Designing an antibody Fv against a Sphingobacterium DUF4286 family protein

The target, a DUF4286 family protein from Sphingobacterium: MYLYNISILVESPVHDTFLHWLQSEWLPSIRHDVKFLKMLDTPHEGHTYCVQLVVNSENDIRIFRDDHLVALQQYIGTHYGEKVFLFDSTMEYLSGQ

The starting antibody Fv: VH: QVQLVQSGAEVKKPGSSVKVSCKASGGTFSDSALSWVRQAPGQGLEWMGGILHIFGTTNYAQKFQGRVTITADESTSTAYMELSSLRSEDTAVYYCARSRRFSFLLSPFRVWGQGTMVTVSS VL: QSVLTQPPSVSGAPGQRVTISCTGGNSKIGLKGVVHWYQQLPGAAPKLLIYGINKRASGVPDRFSGSQSGTSASLAITGLQADDEADYYCQSYDVSLEEDFFGGGTQLTVL

The two are predicted to dock like this:
Amino acid sequence: MYLYNISILVESPVHDTFLHWLQSEWLPSIRHDVKFLKMLDTPHEGHTYCVQLVVNSENDIRIFRDDHLVALQQYIGTHYGEKVFLFDSTMEYLSGQ
Amino acid sequence: QVQLVQSGAEVKKPGSSVKVSCKASGGTFSDSALSWVRQAPGQGLEWMGGILHIFGTTNYAQKFQGRVTITADESTSTAYMELSSLRSEDTAVYYCARSRRFSFLLSPFRVWGQGTMVTVSS
Amino acid sequence: QSVLTQPPSVSGAPGQRVTISCTGGNSKIGLKGVVHWYQQLPGAAPKLLIYGINKRASGVPDRFSGSQSGTSASLAITGLQADDEADYYCQSYDVSLEEDFFGGGTQLTVL
Repeated sequence: MYLYNISILVESPVHDTFLHWLQSEWLPSIRHDVKFLKMLDTPHEGHTYCVQLVVNSENDIRIFRDDHLVALQQYIGTHYGEKVFLFDSTMEYLSGQ
Repeated sequence: QVQLVQSGAEVKKPGSSVKVSCKASGGTFSDSALSWVRQAPGQGLEWMGGILHIFGTTNYAQKFQGRVTITADESTSTAYMELSSLRSEDTAVYYCARSRRFSFLLSPFRVWGQGTMVTVSS
Repeated sequence: QSVLTQPPSVSGAPGQRVTISCTGGNSKIGLKGVVHWYQQLPGAAPKLLIYGINKRASGVPDRFSGSQSGTSASLAITGLQADDEADYYCQSYDVSLEEDFFGGGTQLTVL
């Protein structure tokens, strides 16, 4: 069982516009249960959000990337350039969870 | 404003290793990503791998997996690429290149080092 | 065996327009990522030209432009100048392979 995390770093000048689109368009389009989180206590400028999902296999992560992450990546590249950054990570649940 | 200065040219024998350095000046080292890209004479650019400094996470092109090691020393703002088991086909100019933020997904290589010629000959 | 395919060469006369294509080599998936473009003058390190599909790097004149549609990206150069004679590379991160890829490069000749 795996946790897939997407971190989204957003510069302050574009934050409100980007967040509105993310919550009104991209997040509702996802055909998986996801958690949407705001990272607190960041010491640098901008805002950091996370989109997280729990999956049974690494293949489910590949499917999620193909179905949803590519669309997010293309939208950001077209409208925001480097004012919005993406970073992902995959974690495995350890025994005794 | 950020500059990348690489170590000097090297001549190596087959089967040996080379370690190329890339020192960053200006800007913040810890919030960047650094990649190594090589170019054989008369050939195109080839991505070898990279490091996200803040997480210490490395990612290598499958072609170089097992032969390349990318490390960084934050205290000196210097990254290193070590390529082992050298062959004549590894003769190339080796570039370091920096992205501005914590992402392989969207960030271009904005700043490039001057390149380091590595010649592998018997 | 570049995942990204570029024509090996293109040419044009001064003042004309040329385009350089960049196409995903994987027939099942195509070009999926955000494309960046680099110019490499003879004997020099590559230089960022276009990033995020269509955004010009600092100091790049607006006669350079980028676009992307479906599985293909394109670099356009208008008002061609002798100093534009260089090699041009597209680059993208492939989410499925988790690797960065450069196109094979395109040599631009100004006749």

The site on the target combines helical residues (R62, R65, D66, L69, V70, Q73, Q74 and I76 to Y80), a strand (V84 to D88) and loop residues (E11, G81 and E82). Binder residues are marked VH or VL, and numbering runs sequentially along each chain. All structures and effects on binding described here come from computation, not from experiment. Each variant is made from the reference, the best design so far, and compared with it.

Variant 1. Problem: What does VH P108→L in CDR-H3 do to the starting design? Solution: Predicted affinity falls. Leucine replaces a ring that restrains the backbone, but neither design settles into a reliable pose, so contacts cannot explain the result.

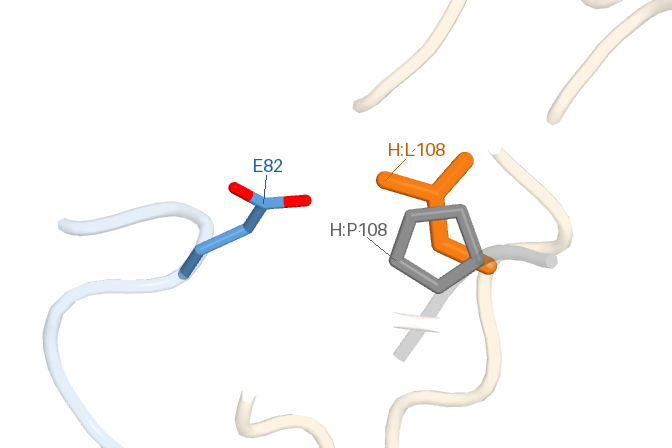
VH P108→L is shown with target E82, with the old side chain in gray, the new one in orange and the target in blue. Throughout, dashed lines are the polar contacts of just the one model drawn; the text follows the consensus of the predictions, so the two can differ.

Variant 2. Problem: How does VL K32→L in CDR-L1 fare? Solution: It is predicted to impair binding. A positive charge gives way to a hydrophobic side chain, but the binder's placement is too uncertain to say what either one meets.

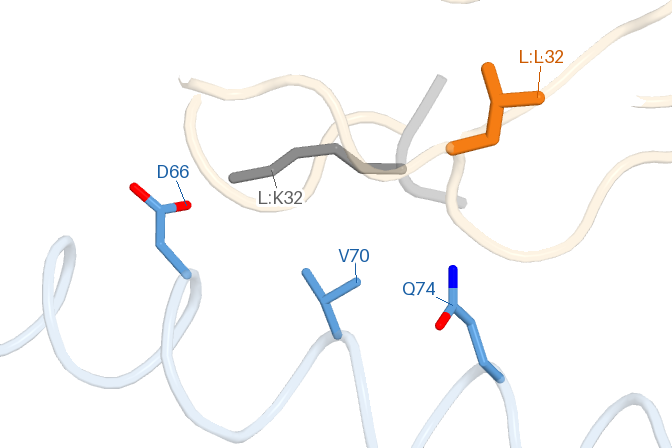
VL K32→L is shown with target D66, V70 and Q74.

Variant 3. Problem: What follows from VH F55→R/VH R110→Y/VL K55→N, in CDR-H2, CDR-H3 and CDR-L2? Solution: Predicted affinity decreases, and the starting design remains the reference. There is still no dependable pose, and the effects of the three mutations cannot be separated.

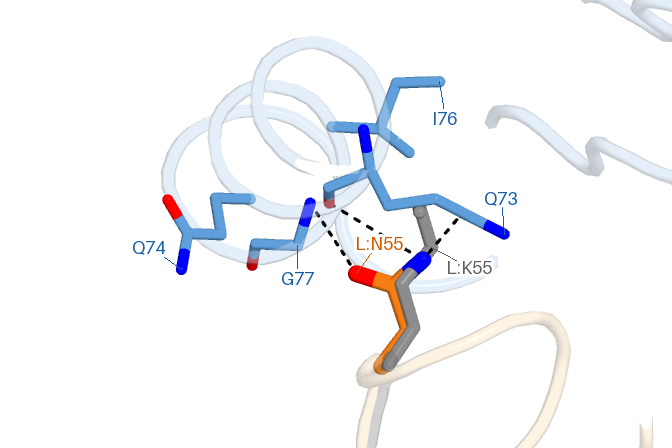
VL K55→N is shown with target Q73, Q74, I76 and G77, with the old binder laid onto the new pose.

Variant 4. Problem: What happens with VH F102→P in CDR-H3? Solution: The modelled interface improves, and this variant becomes the reference. A well-defined pose emerges, in which the proline only grazes target F87. With so little direct contact, it probably helps by shaping the loop that presents its neighbours.

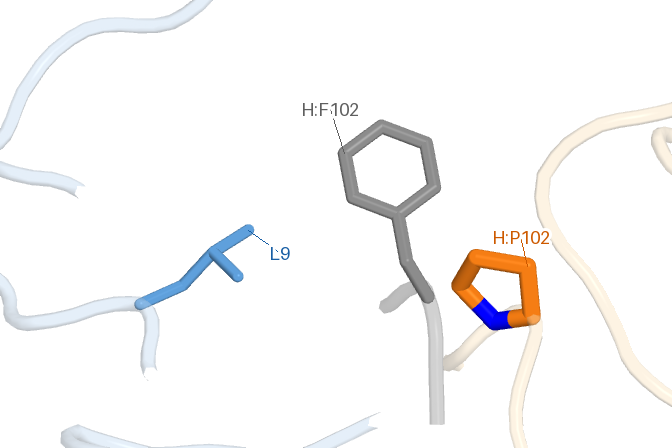
VH F102→P is shown with target L9.

Variant 5. Problem: What does VH S103→P do at the next position? Solution: Predicted affinity falls sharply. The serine hydrogen-bonds to the backbone of target L86 and rests against F87, whereas with proline the pose becomes uncertain again. Proline has neither a hydroxyl nor a backbone NH, so it may remove an anchor to the target strand.

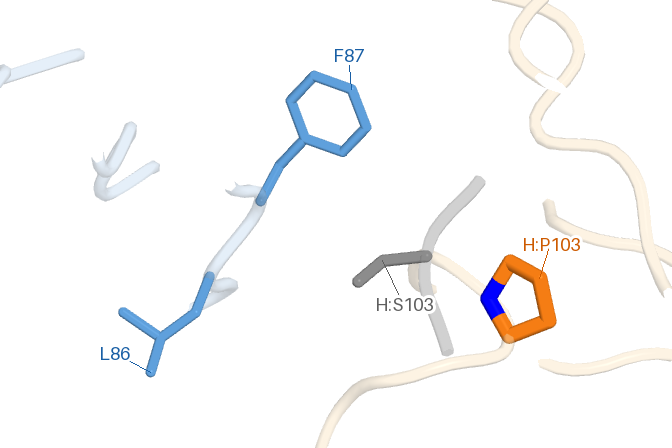
VH S103→P is shown with target L86 and F87.

Variant 6. Problem: How does the complex respond to VL K55→F in CDR-L2? Solution: The mutation is predicted to stabilize the complex and is kept. Lysine hydrogen-bonds to the backbone of target G77 and T78, while phenylalanine lies against H79, Y80 and G81. Covering this aromatic end of the helix appears to be worth more than those polar contacts.

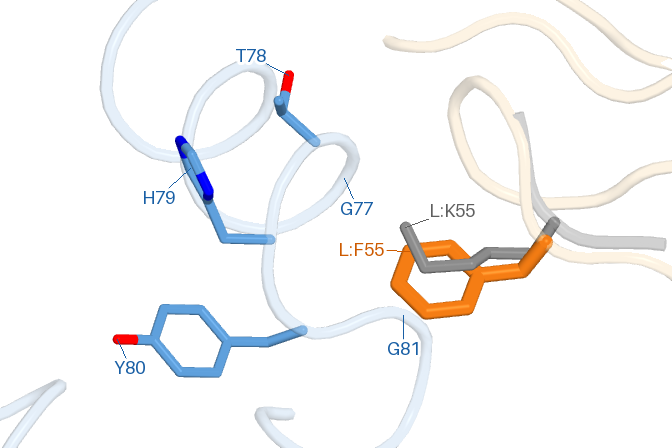
VL K55→F is shown with target G77, T78, H79, Y80 and G81.

Variant 7. Problem: What is the effect of VL S96→V in CDR-L3? Solution: Predicted affinity rises, and the valine is carried forward. A hydrogen bond to target D66 becomes a packing contact with the same residue, while VL V95 loses touch with target R65. Serine's bond may add little because water can satisfy both partners, whereas valine offers more surface to bury.

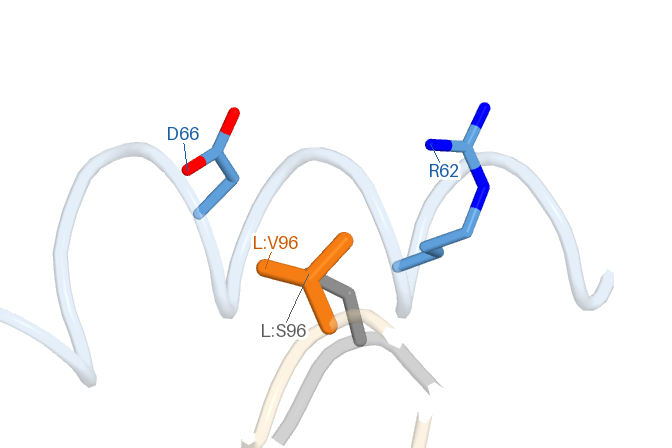
VL S96→V is shown with target R62 and D66.

Variant 8. Problem: What comes of VH L105→I/VL L97→V, in CDR-H3 and CDR-L3? Solution: The pair is predicted to improve binding, and both are retained. VH I105 still contacts target L86 and D88 but leaves F87. VL V97 brushes target R62, where leucine has no lasting contact. Elsewhere, VH L52 meets target F87, VH P108 meets target E82, and the VL K32 backbone hydrogen-bonds to target Q73. This suggests a better overall fit, for which neither mutation can be credited alone.

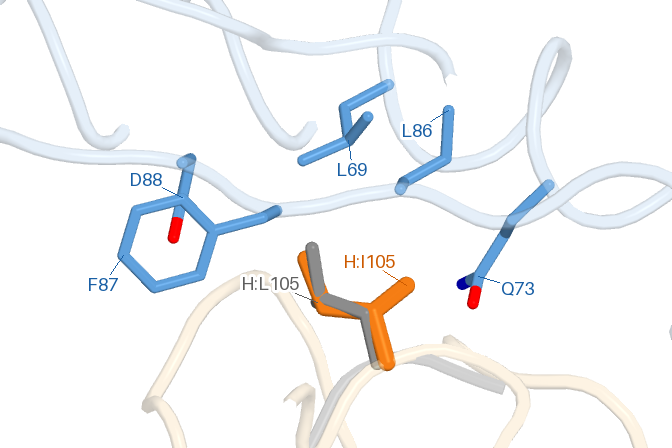
VH L105→I is shown with target L69, Q73, L86, F87 and D88.

Variant 9. Problem: How does VH T57→E/VL G30→E/VL A57→P fare, in CDR-H2, CDR-L1 and CDR-L2? Solution: Predicted affinity increases, and all three enter the reference. None of the old residues touches the target consistently, and neither does VL P57. VH E57 skims target F87, and VL E30 sits near target D66, a like charge that would ordinarily repel it. These contacts do not account for the gain.

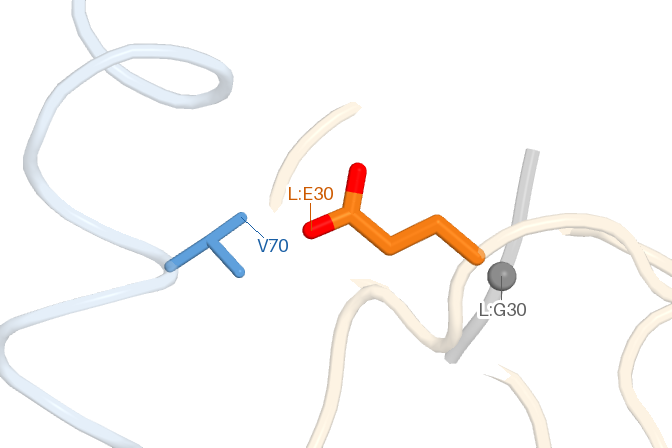
VL G30→E is shown with target V70.

Variant 10. Problem: What happens when VL V96→S/VL V97→L restores the original CDR-L3? Solution: The modelled interface deteriorates markedly, so both valines stay. VL V96 by now nestles against target R62, R65 and D66, while serine offers only a hydrogen bond to D66. Leucine at VL 97 gives up the light contact with target R62. Lost packing at VL 96 probably contributes, since variant 7 favors valine there on its own.

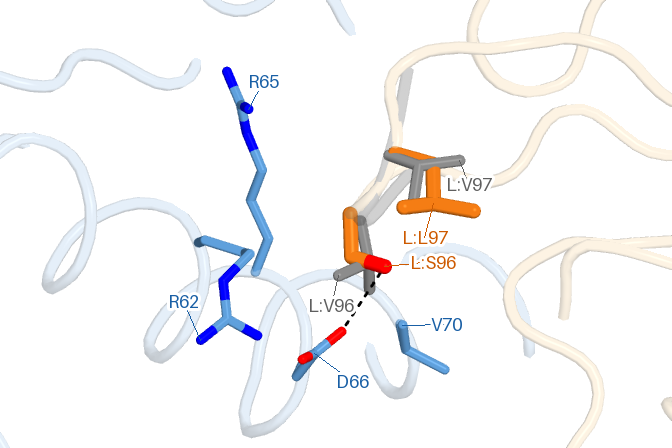
VL V96→S/VL V97→L is shown with target R62, R65, D66 and V70.

Variant 11. Problem: What does VH S103→M in CDR-H3 do? Solution: It is predicted to destabilize the complex severely. Methionine lies against target F85 and L86 but loses serine's hydrogen bond to the L86 backbone. Together with the proline result, this suggests that the strand calls for a small hydrogen-bonding partner, which hydrophobic bulk does not replace.

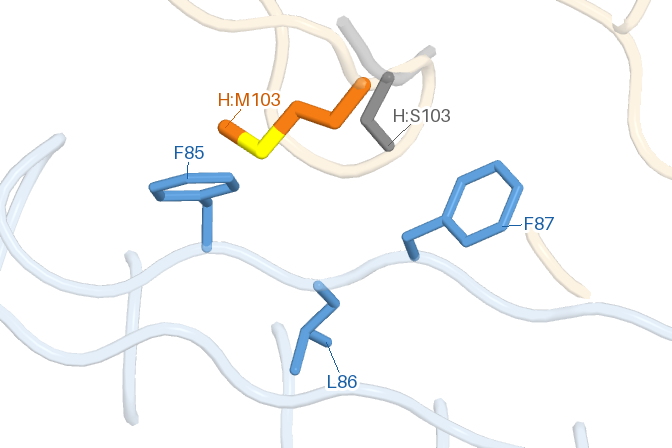
VH S103→M is shown with target F85, L86 and F87.

Variant 12. Problem: What follows from VL F55→H/VL V95→D, in CDR-L2 and CDR-L3? Solution: Predicted affinity decreases steeply. Histidine hydrogen-bonds to the backbone of target G77, T78 and G81 but no longer covers H79 and Y80. Valine touches target L69, V70 and Q73; aspartate keeps L69 and forms hydrogen bonds with R65 and Q73, but loses V70 and brings its negative charge near D88. New contacts appear elsewhere, while VL Q68, V96 and E98 lose interactions with target Q74, D66 and R65, respectively. Lost packing and charge repulsion plausibly outweigh the added bonds, though each mutation's share is unknown.

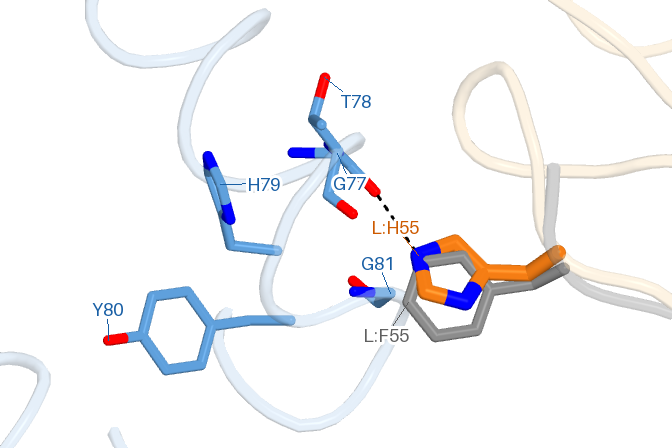
VL F55→H is shown with target G77, T78, H79, Y80 and G81.

Variant 13. Problem: How does the complex respond to VL G52→Y in CDR-L2? Solution: The modelled interface deteriorates. Glycine scarcely reaches target G77 and T78, whereas tyrosine presses on G77, G81 and E82. VH R100 switches its salt bridge from target E11 to E82, VH R101 takes over its hydrogen bond to the E82 backbone, and VH P108 loses contact with E82. The large ring seems to disturb the neighbouring CDR-H3 network.

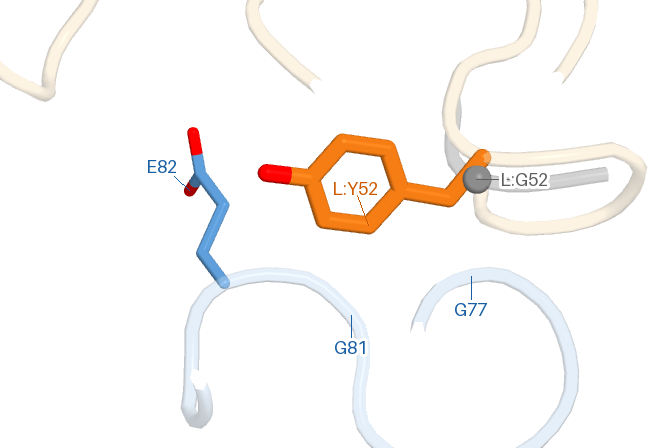
VL G52→Y is shown with target G77, G81 and E82.

Variant 14. Problem: What is the effect of VL G52→S/VL E98→D, in CDR-L2 and CDR-L3? Solution: Predicted affinity is essentially unchanged, and the reference stands. Serine rests on target G77. Aspartate keeps glutamate's salt bridge to target R65 and stays near the like-charged D88, but no longer packs against R65. Both modest changes seem tolerated, although opposing effects could cancel.

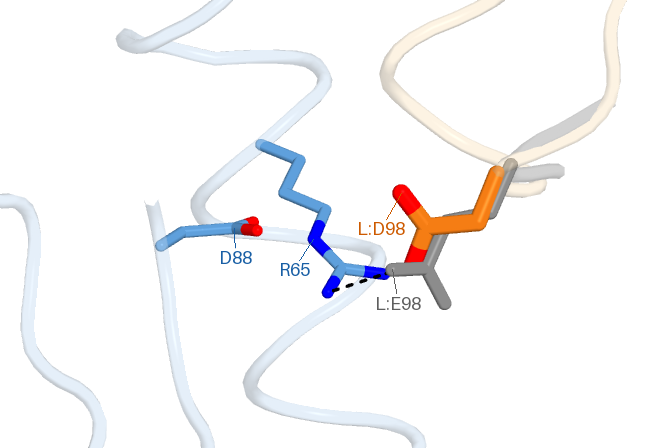
VL E98→D is shown with target R65 and D88.

Variant 15. Problem: What comes of VL V95→N in CDR-L3? Solution: It is predicted to impair binding greatly. Of valine's contacts with target L69, V70 and Q73, asparagine keeps only L69. VH I105 reaches target Q73, but VL Q68 loses its hydrogen bond to target Q74. Because even a neutral polar residue is costly, this patch appears to prefer a hydrophobic partner, which also fits the aspartate in variant 12.

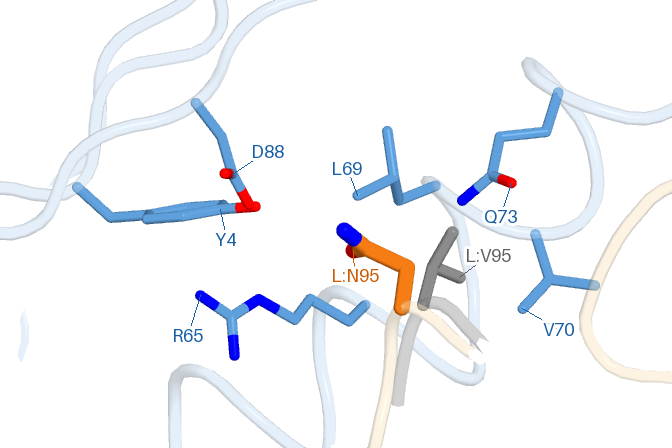
VL V95→N is shown with target Y4, R65, L69, V70, Q73 and D88.

Variant 16. Problem: How does VL V34→Q in CDR-L1 fare? Solution: Predicted affinity falls. Valine sits against target Q73 and G77. Glutamine keeps G77 but trades the Q73 packing for a hydrogen bond from its own backbone, and VH R101 gains one to the backbone of target E82. Compact nonpolar packing seems to suit this helix face better.

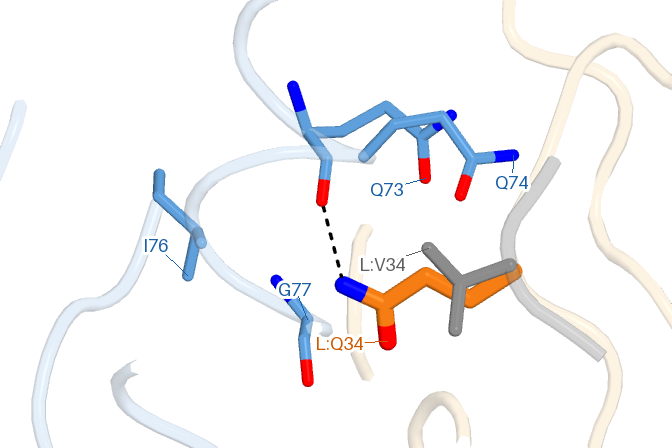
VL V34→Q is shown with target Q73, Q74, I76 and G77.

The best design is variant 9, whose predicted binding is far better than that of the start. It carries VH T57→E/F102→P/L105→I and VL G30→E/K55→F/A57→P/S96→V/L97→V.

Its sequence: VH: QVQLVQSGAEVKKPGSSVKVSCKASGGTFSDSALSWVRQAPGQGLEWMGGILHIFGETNYAQKFQGRVTITADESTSTAYMELSSLRSEDTAVYYCARSRRPSFILSPFRVWGQGTMVTVSS VL: QSVLTQPPSVSGAPGQRVTISCTGGNSKIELKGVVHWYQQLPGAAPKLLIYGINFRPSGVPDRFSGSQSGTSASLAITGLQADDEADYYCQSYDVVVEEDFFGGGTQLTVL

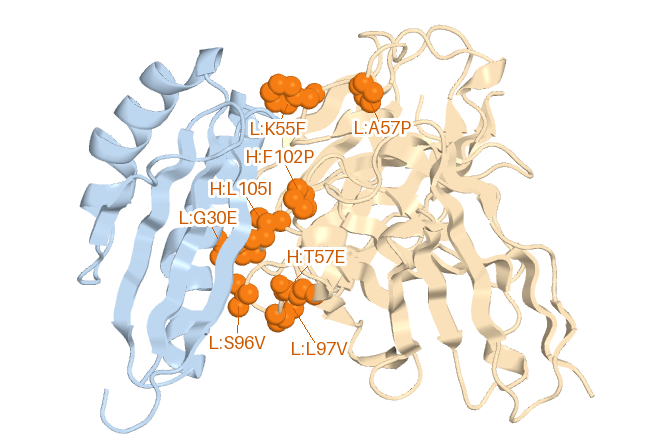
The whole final complex is shown with the target in pale blue, the binder in pale orange and the side chains that differ from the start as orange spheres.

Along the target's helical surface, the predictions favor nonpolar side chains from VL. Compact valines suit VL 95 (on target L69, V70 and Q73), VL 96 (on target R62, R65 and D66) and VL 34 (on target Q73 and G77), while phenylalanine at VL 55 covers target H79, Y80 and G81. Along the strand, they favor a small hydrogen-bonding residue, VH S103, against the backbone of target L86, with proline just before it. Hydrophobic residues surround this anchor: VH L52 and F55 on target F87, and VH I105 and L106 on target L86.

Complementary charges complete the modelled interface. VH R100 and R101 pair with target E11, VH R110 with target E82, VL K32 with target D66 and VL E98 with target R65, although the variants do not establish what each bridge is worth.

The predictions argue against proline or methionine at VH 103, a bulky ring at VL 52, and polar replacements at VL 34, 55, 95 and 96. At those four positions they favor keeping the packing, even when a replacement offers a new hydrogen bond.